User: A phenylalanine sits in a loop of my target, a Stage 0 sporulation protein A homolog from Ruminiclostridium cellobioparum, or possibly one domain of it. How does my 63-residue minibinder meet that ring and its surroundings?

Target: MSDIIKILIVEYDPDFAFLIKQQLSKEPDFNCIGIASNYADAIKLANVYMPHVVIMDLNLSLSEFEGVEISREIRIKTGAKVIILTSLESEGIVEYAAKRAFAADCLLKSQFSILCSTVRYVANGTTPHQLLIRKLILEDLSNAERNIFDMIIGKKIGIKSSNKTISNQKTSILKKLGLKNTKELIKLMG

Starting binder: MPYWERWPGFDPEEAKKFFDYYYKELKKHGYSDEEIDELFEKIVRYGLDKEFARAIVENKIKQ

Folding the sequences together gives this model.
């Protein structure tokens, strides 16, 4: 049996929802588990069906920030890889959105021709955009914080700081990344 | 600028032929001028290529 990639589409515009579903339906190993036309339904479907990949259109509401926060919630709560779908008109917030949502990739609406390959790449590995987004997410960490971050995710051992210093650095890292605890950090960045 | 002059990557004359043809087809299927204009604006604003633009318009015609 081939591995089936479960995909949730979050898109209120029926024209784009149709286009996305048409593209995904060409692939025998893809399963579109649902299409959500609002954020509440997106969270509900993600929690119920635990998709591997979520395609998230940021333009669902009056505020692109709401879409970013919902993407973040789904990513943290379910572990789903999130592909942000955006337009050139949203260019000014794309960096913020990708960082804040811990996005696996971003696509322009003009790039539907590479949608399926992007989904497959994201589901099975790390995209070039994900590596760049990781670098951007970590850029605000100090050198000391980066050493503790590397320890948390298991890339470094033998940190010689006091327990108090390590605890303070963990708190600072979590605050800078907007995360509750190191379990979330390891899940998203490990 | 008219939308056939704003469709990225297309010769305006070829773009105009595409939009003129589908404008007539959509009118035949009961779409208002405003609905058609909104749809064509999406195609241009988001830079959809001809294949995807045709897919959206043909889907509207099938409905």
């Amino acid at each position: 049996m081939s591995d089936i990639i479960k995909i949730l589409i979050v898109e209120y515009d029926p024209d784009f929802a149709f286009l996305i579903k048409q593209q995904l339906s060409k692939e025998p190993d893809f399963n579109c588990i649902g299409i959500a036309s609002n954020y509440a339904d997106a969270i509900k479907l993600a929690n119920v069906y635990m998709p591997h990949v979520v395609i998230m259109d940021l333009n669902l509401s009056l505020s692109e920030f709401e879409g970013v926060e919902i993407s973040r919630e789904i990513r943290i709560k379910t572990g789903a890889k999130v592909i942000i779908l955006t337009s050139l008109e949203s260019e000014g917030i794309v960096e913020y959105a990708a960082k804040r949502a811990f996005a696996a990739d971003c696509l322009l609406k003009s790039q539907f021709s590479i949608l399926c390959s992007t989904v497959r790449y994201v589901a099975n590995g790390t995209t070039p955009h994900q590596l760049l987004i990781r670098k951007l997410i970590l850029e605000d960490l100090s050198n000391a914080e980066r050493n503790i971050f590397d320890m948390i995710i298991g890339k470094k051992i033998g940190i010689k700081s006091s327990n108090k210093t390590i605890s303070n650095q963990k708190t600072s890292i979590l605050k800078k990344l907007g995360l509750k605890n190191t379990k979330e950090l390891i899940k998203l960045m490990g | 600028m008219p939308y056939w002059e704003r469709w990225p990557g297309f010769d305006p004359e070829e773009a105009k032929k595409f939009f003129d043809y589908y404008y007539k087809e959509l009118k035949k299927h009961g779409y208002s001028d405003e609905e058609i204009d909104e749809l064509f604006e999406k195609i241009v604003r988001y830079g959809l290529d001809k294949e995807f633009a045709r897919a959206i318009v043909e889907n509207k015609i099938k409905q």

Model: All structures and binding outcomes here are computational estimates, and none has been measured. The ring is the target's F112, part of a hydrophobic patch with F16, F18 and L19. The binder covers this patch with Y46 from helix 2, L48 from the following loop, and F52 and N59 from helix 3. Nearby, the binder's K42, R45, E51 and K60 form salt bridges to the target.

User: For the first trial, are A to M at position 55 and N to F at position 59 tolerated without loss of affinity?

Model: No, predicted affinity falls. The binder's A55 only grazes the target's F18, L19 and Q22, while N59 rests against F18. Larger side chains might crowd that spot, but the variant cannot be placed reliably, and neither mutation can be singled out.

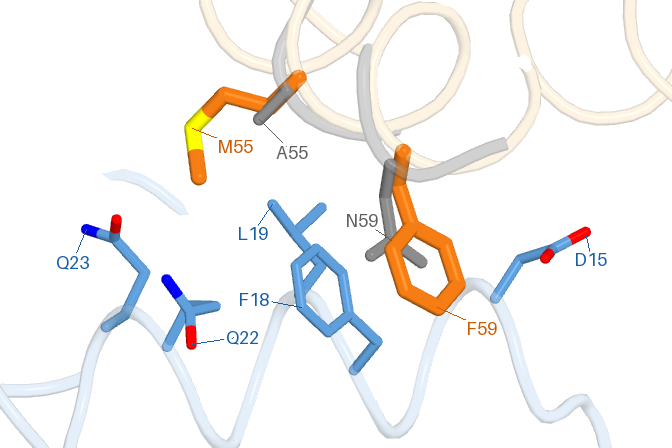
A to M at position 55 and N to F at position 59 near target D15, F18, L19, Q22 and Q23, with old side chains gray, new ones orange and target residues blue. Here and below, any dashes link polar atoms that lie close in one sampled model; the text follows the consensus of the predictions, so the two can differ.

User: With K to L at position 42 and Y to K at position 46, does the binder hold on more tightly?

Model: Seemingly not; its modelled grip loosens. In helix 2, K42 pairs with the target's D13 and D15, and Y46 lies against its F16, S87 and K109. The new arrangement is uncertain, but leucine cannot form salt bridges, and lysine brings positive charge toward K109.

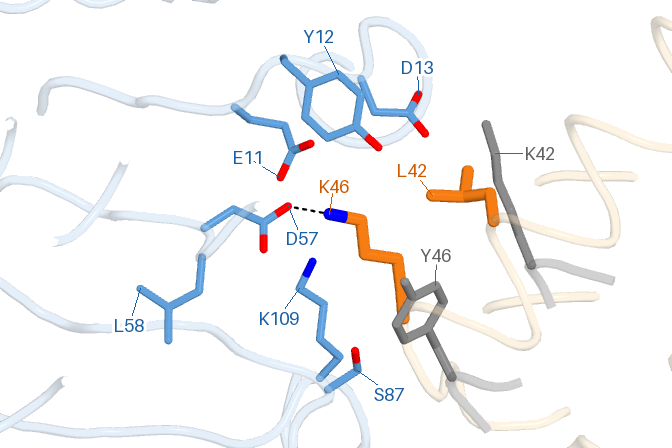
K to L at position 42 and Y to K at position 46, with target residues including D13, S87 and K109.

User: Is R to K at position 45, with K to G at position 60, worth pursuing?

Model: No, it is predicted to bind worse. The binder's R45 forms a salt bridge with the target's E89, and K60 with its D15. No dependable pose emerges, though glycine gives up a charge and may also destabilize helix 3.

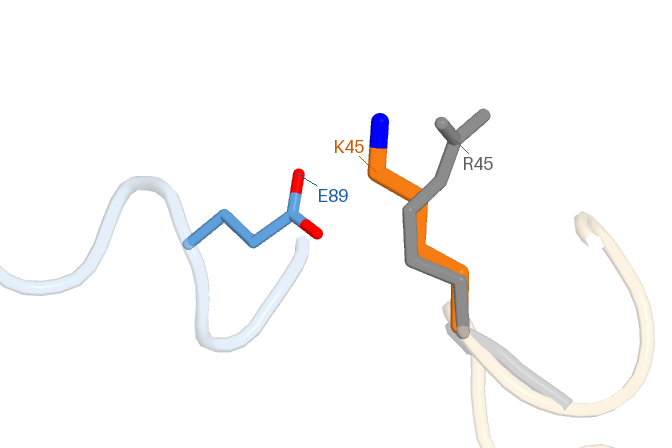
R to K at position 45, overlaid on the earlier pose beside target E89.

User: Could I to H at position 56 and N to Y at position 59 boost binding?

Model: No, they are expected to reduce it. These helix 3 residues originally touch the target's D15 and F18, respectively. Where the new rings would sit is unresolved. An aromatic at 59 has again accompanied a loss, but each time alongside another mutation.

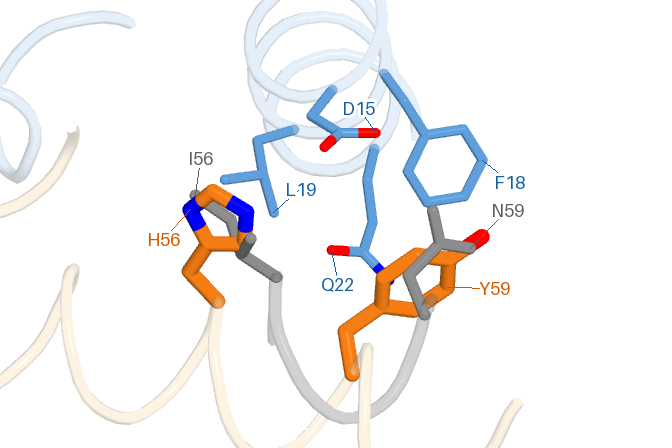
I to H at position 56 and N to Y at position 59 near target D15, F18, L19 and Q22.

User: Can the binder tolerate Y to L at position 46 with I to R at position 56?

Model: No, computed affinity drops. The pair removes the ring beside the target's F16 and K109 and puts a charge where isoleucine meets D15. Arginine might seem a natural partner for that aspartate, but there is no trustworthy pose to show such a pairing.

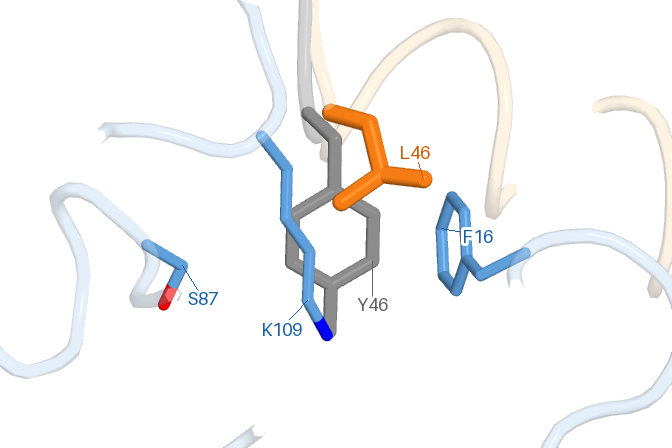
Y to L at position 46, overlaid on the earlier pose near target F16, S87 and K109.

User: Do L to F at position 48 and K to N at position 60 tighten the hold?

Model: Apparently not; the predicted hold weakens. The binder's L48 nestles against the target's F16 and F112, where a rigid ring may fit poorly, and asparagine cannot replace K60's salt bridge to D15. With the variant's placement uncertain, either could be responsible.

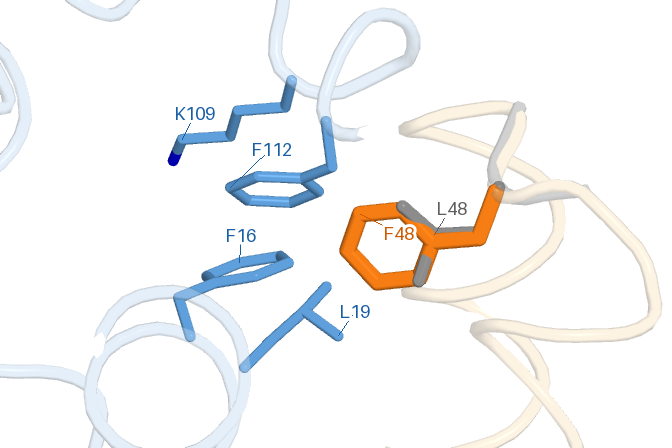
L to F at position 48, overlaid on the earlier pose among target F16, L19, K109 and F112.

User: Is I to L at position 43 worth pursuing on its own?

Model: Yes, it is predicted to bind better, and it becomes the working design. Neither side chain at this helix 2 position keeps contact with the target, but the neighbors shift. The binder's K42 now also lies against D15, while Y46 leaves the target's S87 and gains a hydrogen bond to D13 and a backbone-to-backbone one with S110. Leucine may subtly change how the helix sits.

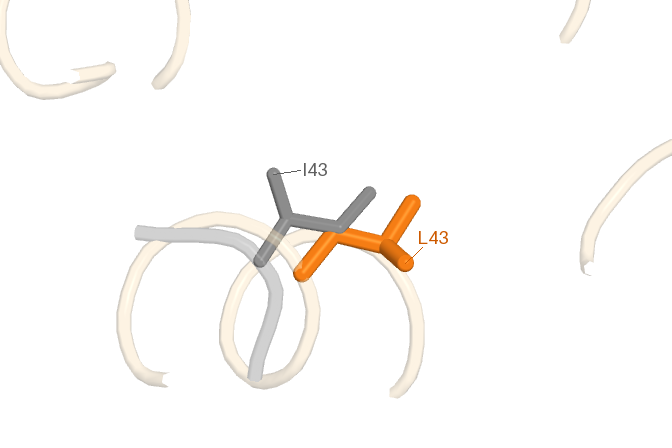
I to L at position 43, with no target residue close enough to draw.

User: From there, could K to H at position 42 and L to Y at position 48 strengthen binding?

Model: No, modelled binding drops sharply. K42 bridges the target's D13 and D15, and L48 now touches its L19 and F112. The new contacts cannot be trusted, but a mostly neutral histidine and a bulky, polar-tipped ring plausibly suit those spots poorly.

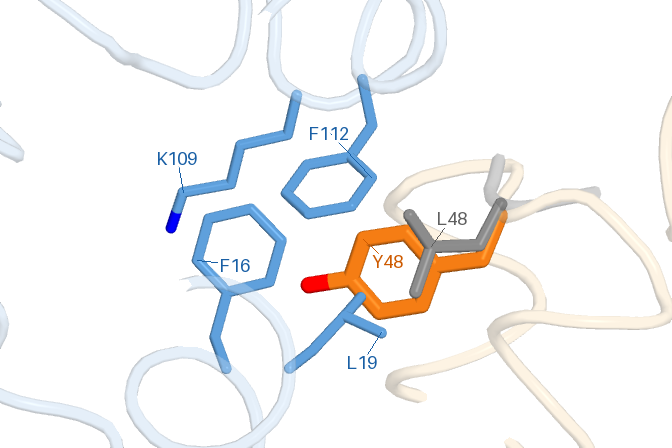
L to Y at position 48, overlaid on the earlier pose among target F16, L19, K109 and F112.

User: Is L to Q at position 39 tolerated?

Model: No, much of the predicted affinity is lost. L39, in helix 2, only brushes the target's D15, and the variant has no well-defined pose, so contacts do not explain the size of the loss. Perhaps leucine supports the binder's own fold.

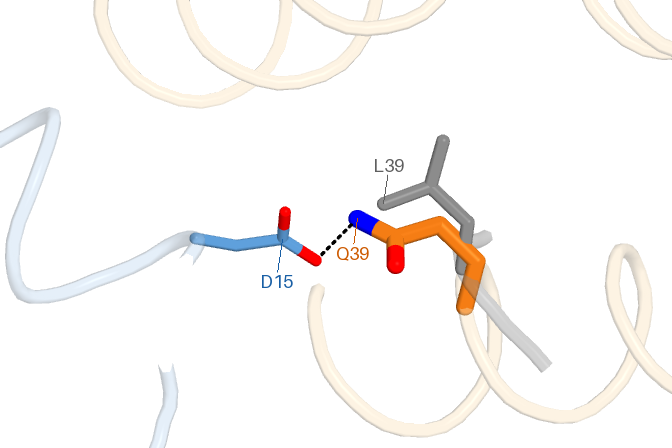
L to Q at position 39 near target D15.

User: Does the variant with A to I at position 55 and K to R at position 60 grip more tightly?

Model: Seemingly yes, and by a wide predicted margin, so it is the new working design. Where alanine hardly reaches, I55 sits against the target's F18, L19 and Q22, while R60 keeps the salt bridge to D15. Filling that gap is a plausible cause, though the mutations are not separated. Methionine at 55 fares differently in the first trial, so shape or the accompanying mutation may matter.

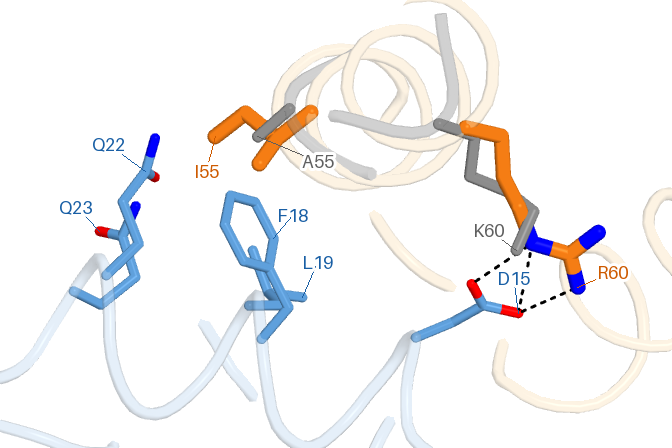
A to I at position 55 and K to R at position 60 near target D15, F18, L19, Q22 and Q23.

User: Is F to L at position 52, with R to H at position 60, worth pursuing?

Model: No, it is expected to bind far worse. The binder's F52 spans the target's L19, Q23, F112 and S113, whereas leucine reaches only L19 and F112. H60 touches D15 and hydrogen bonds to it, but the salt bridge is gone. The binder's L48 also loses F112, and I55 loses Q22. Thinner coverage and weaker charge pairing may both contribute.

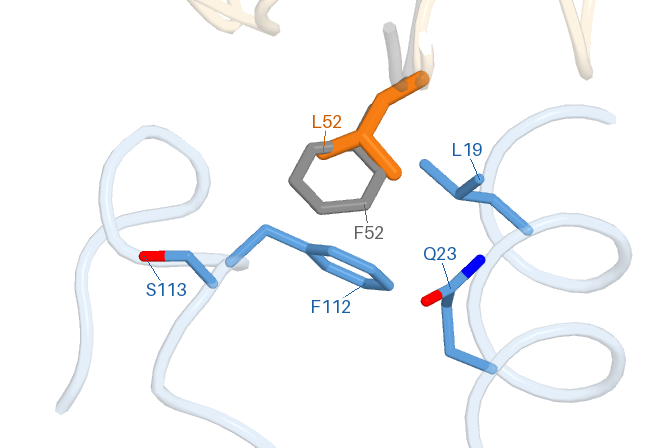
F to L at position 52 beside target L19, Q23, F112 and S113.

User: Could F to H at position 10 and Y to R at position 23 boost binding?

Model: Yes, computed binding improves, and both join the working design. Position 10 is in a binder loop and 23 in helix 1, and neither steadily touches the target before or after. The binder's R45 now rests against the target's E89 as well as pairing with its charge, but the contacts leave the gain largely unexplained.

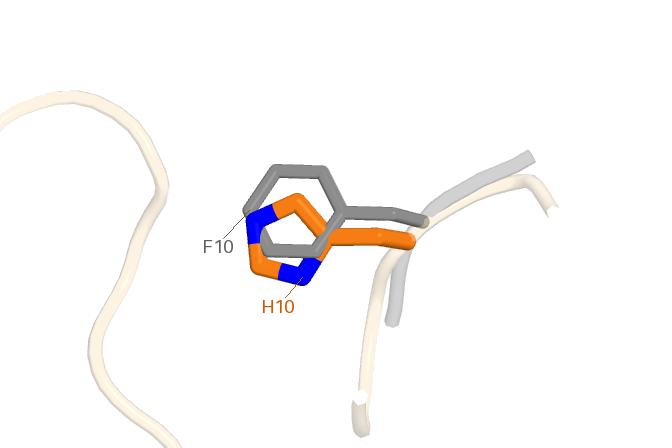
F to H at position 10, with no target residue close enough to draw.

User: Is I to R at position 56 tolerated by itself?

Model: No, predicted affinity falls steeply. In the working design, I56 lies against the target's D15 and L19. The variant cannot be positioned with confidence, but this trial isolates the mutation, suggesting that compact nonpolar contact matters more here than an extra charge near D15.

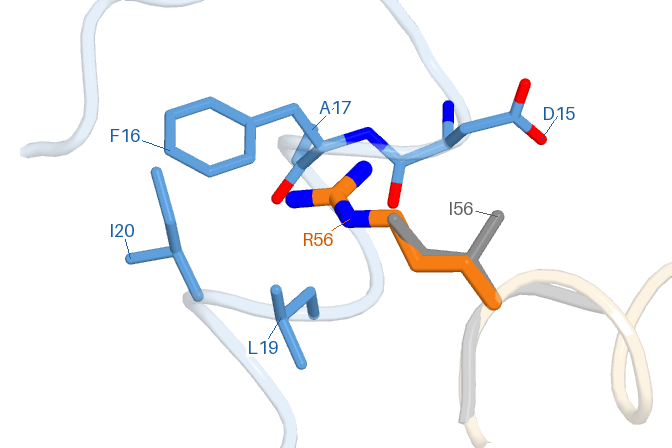
I to R at position 56, overlaid on the earlier pose near target D15, F16 and L19.

User: Do L to M at position 48 and F to W at position 52 give a firmer hold?

Model: Seemingly not; the modelled hold slackens. M48 keeps the target's L19 and F112 and adds F16, while W52 touches the same residues as phenylalanine. The contacts do not account for the decline, and reaching more of the target need not mean fitting it better.

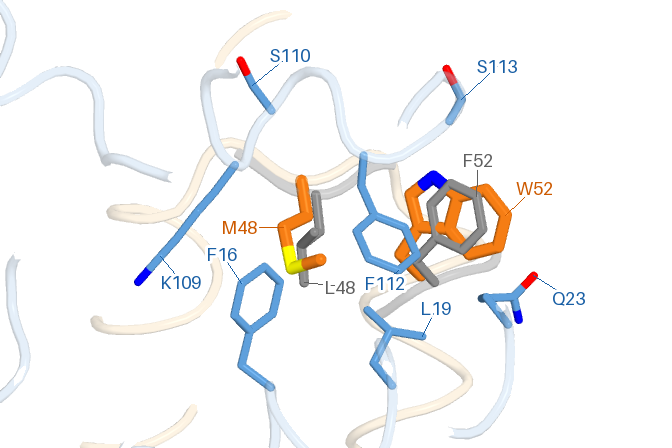
L to M at position 48 and F to W at position 52, with target residues including F16, L19, Q23 and F112.

User: Is K to F at position 42 worth pursuing?

Model: No, it is predicted to bind much worse. The ring still touches the target's D13 and D15, but the salt bridges vanish. The binder's Y46 trades its hydrogen bond with D13 for one with K109, R45 no longer nestles against E89, and L48 loses F112. Together with the leucine and histidine variants, this suggests that the aspartates need a positive partner here.

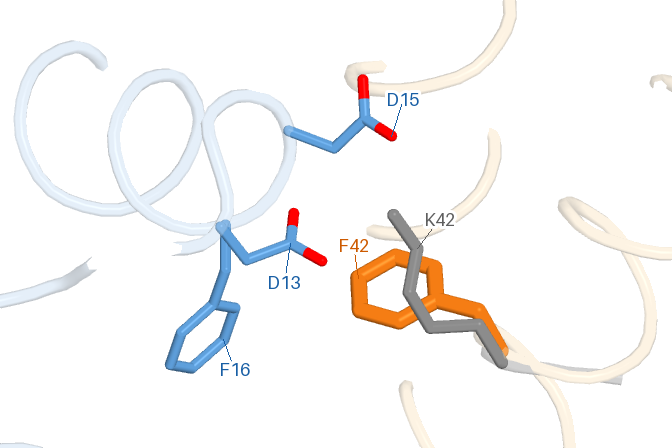
K to F at position 42 beside target D13, D15 and F16.

User: Could I to K at position 56 improve binding?

Model: No, it is expected to reduce binding greatly. Isoleucine's fit against the target's D15 and L19 gives way to an uncertain pose. As with arginine, a long, charged side chain probably suits this partly hydrophobic spot poorly.

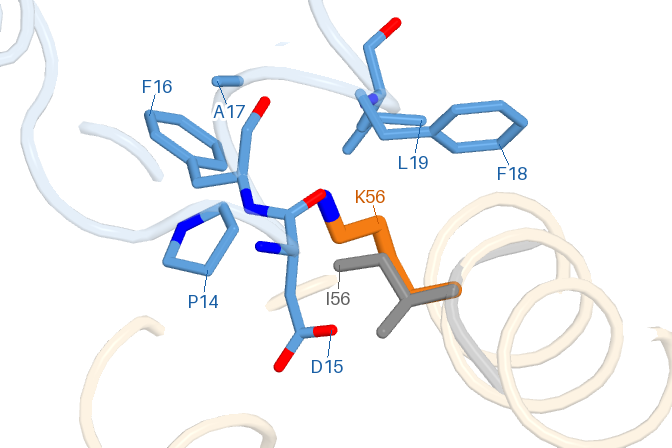
I to K at position 56, overlaid on the earlier pose near target D15, F16, F18 and L19.

User: Which design comes out best, and what does this target want?

Model: The best carries F to H at position 10, Y to R at 23, I to L at 43, A to I at 55 and K to R at 60. It has a confidently modelled interface and is predicted to bind far better than the start.

Final binder: MPYWERWPGHDPEEAKKFFDYYRKELKKHGYSDEEIDELFEKLVRYGLDKEFARIIVENRIKQ

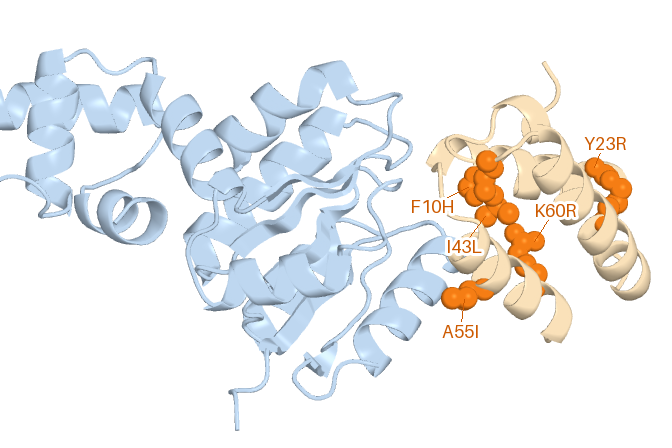
The final complex, with the target pale blue, the binder pale orange and side chains that differ from the start as orange spheres.

The predictions favor a close-fitting hydrophobic center. The binder's L48 and F52 cover the target's L19 and F112, while I55 and I56 meet L19 and reach F18 and D15, respectively. N59 also rests on F18. At the edge, they favor positive side chains, with K42 facing the target's D13 and D15, R60 facing D15 and R45 facing E89. The binder's Y46 offers both a ring for F16 and K109 and a hydrogen bond to D13. Positions with little direct contact count too, with leucine favored at 39 and 43.

The clearest things to avoid are a positive charge at 56, an aromatic replacing the lysine at 42, and glutamine at 39. Rings at 48 or 59, resizing F52, replacing Y46 and removing the charge at 60 also look unfavorable, though that evidence comes only from paired mutations.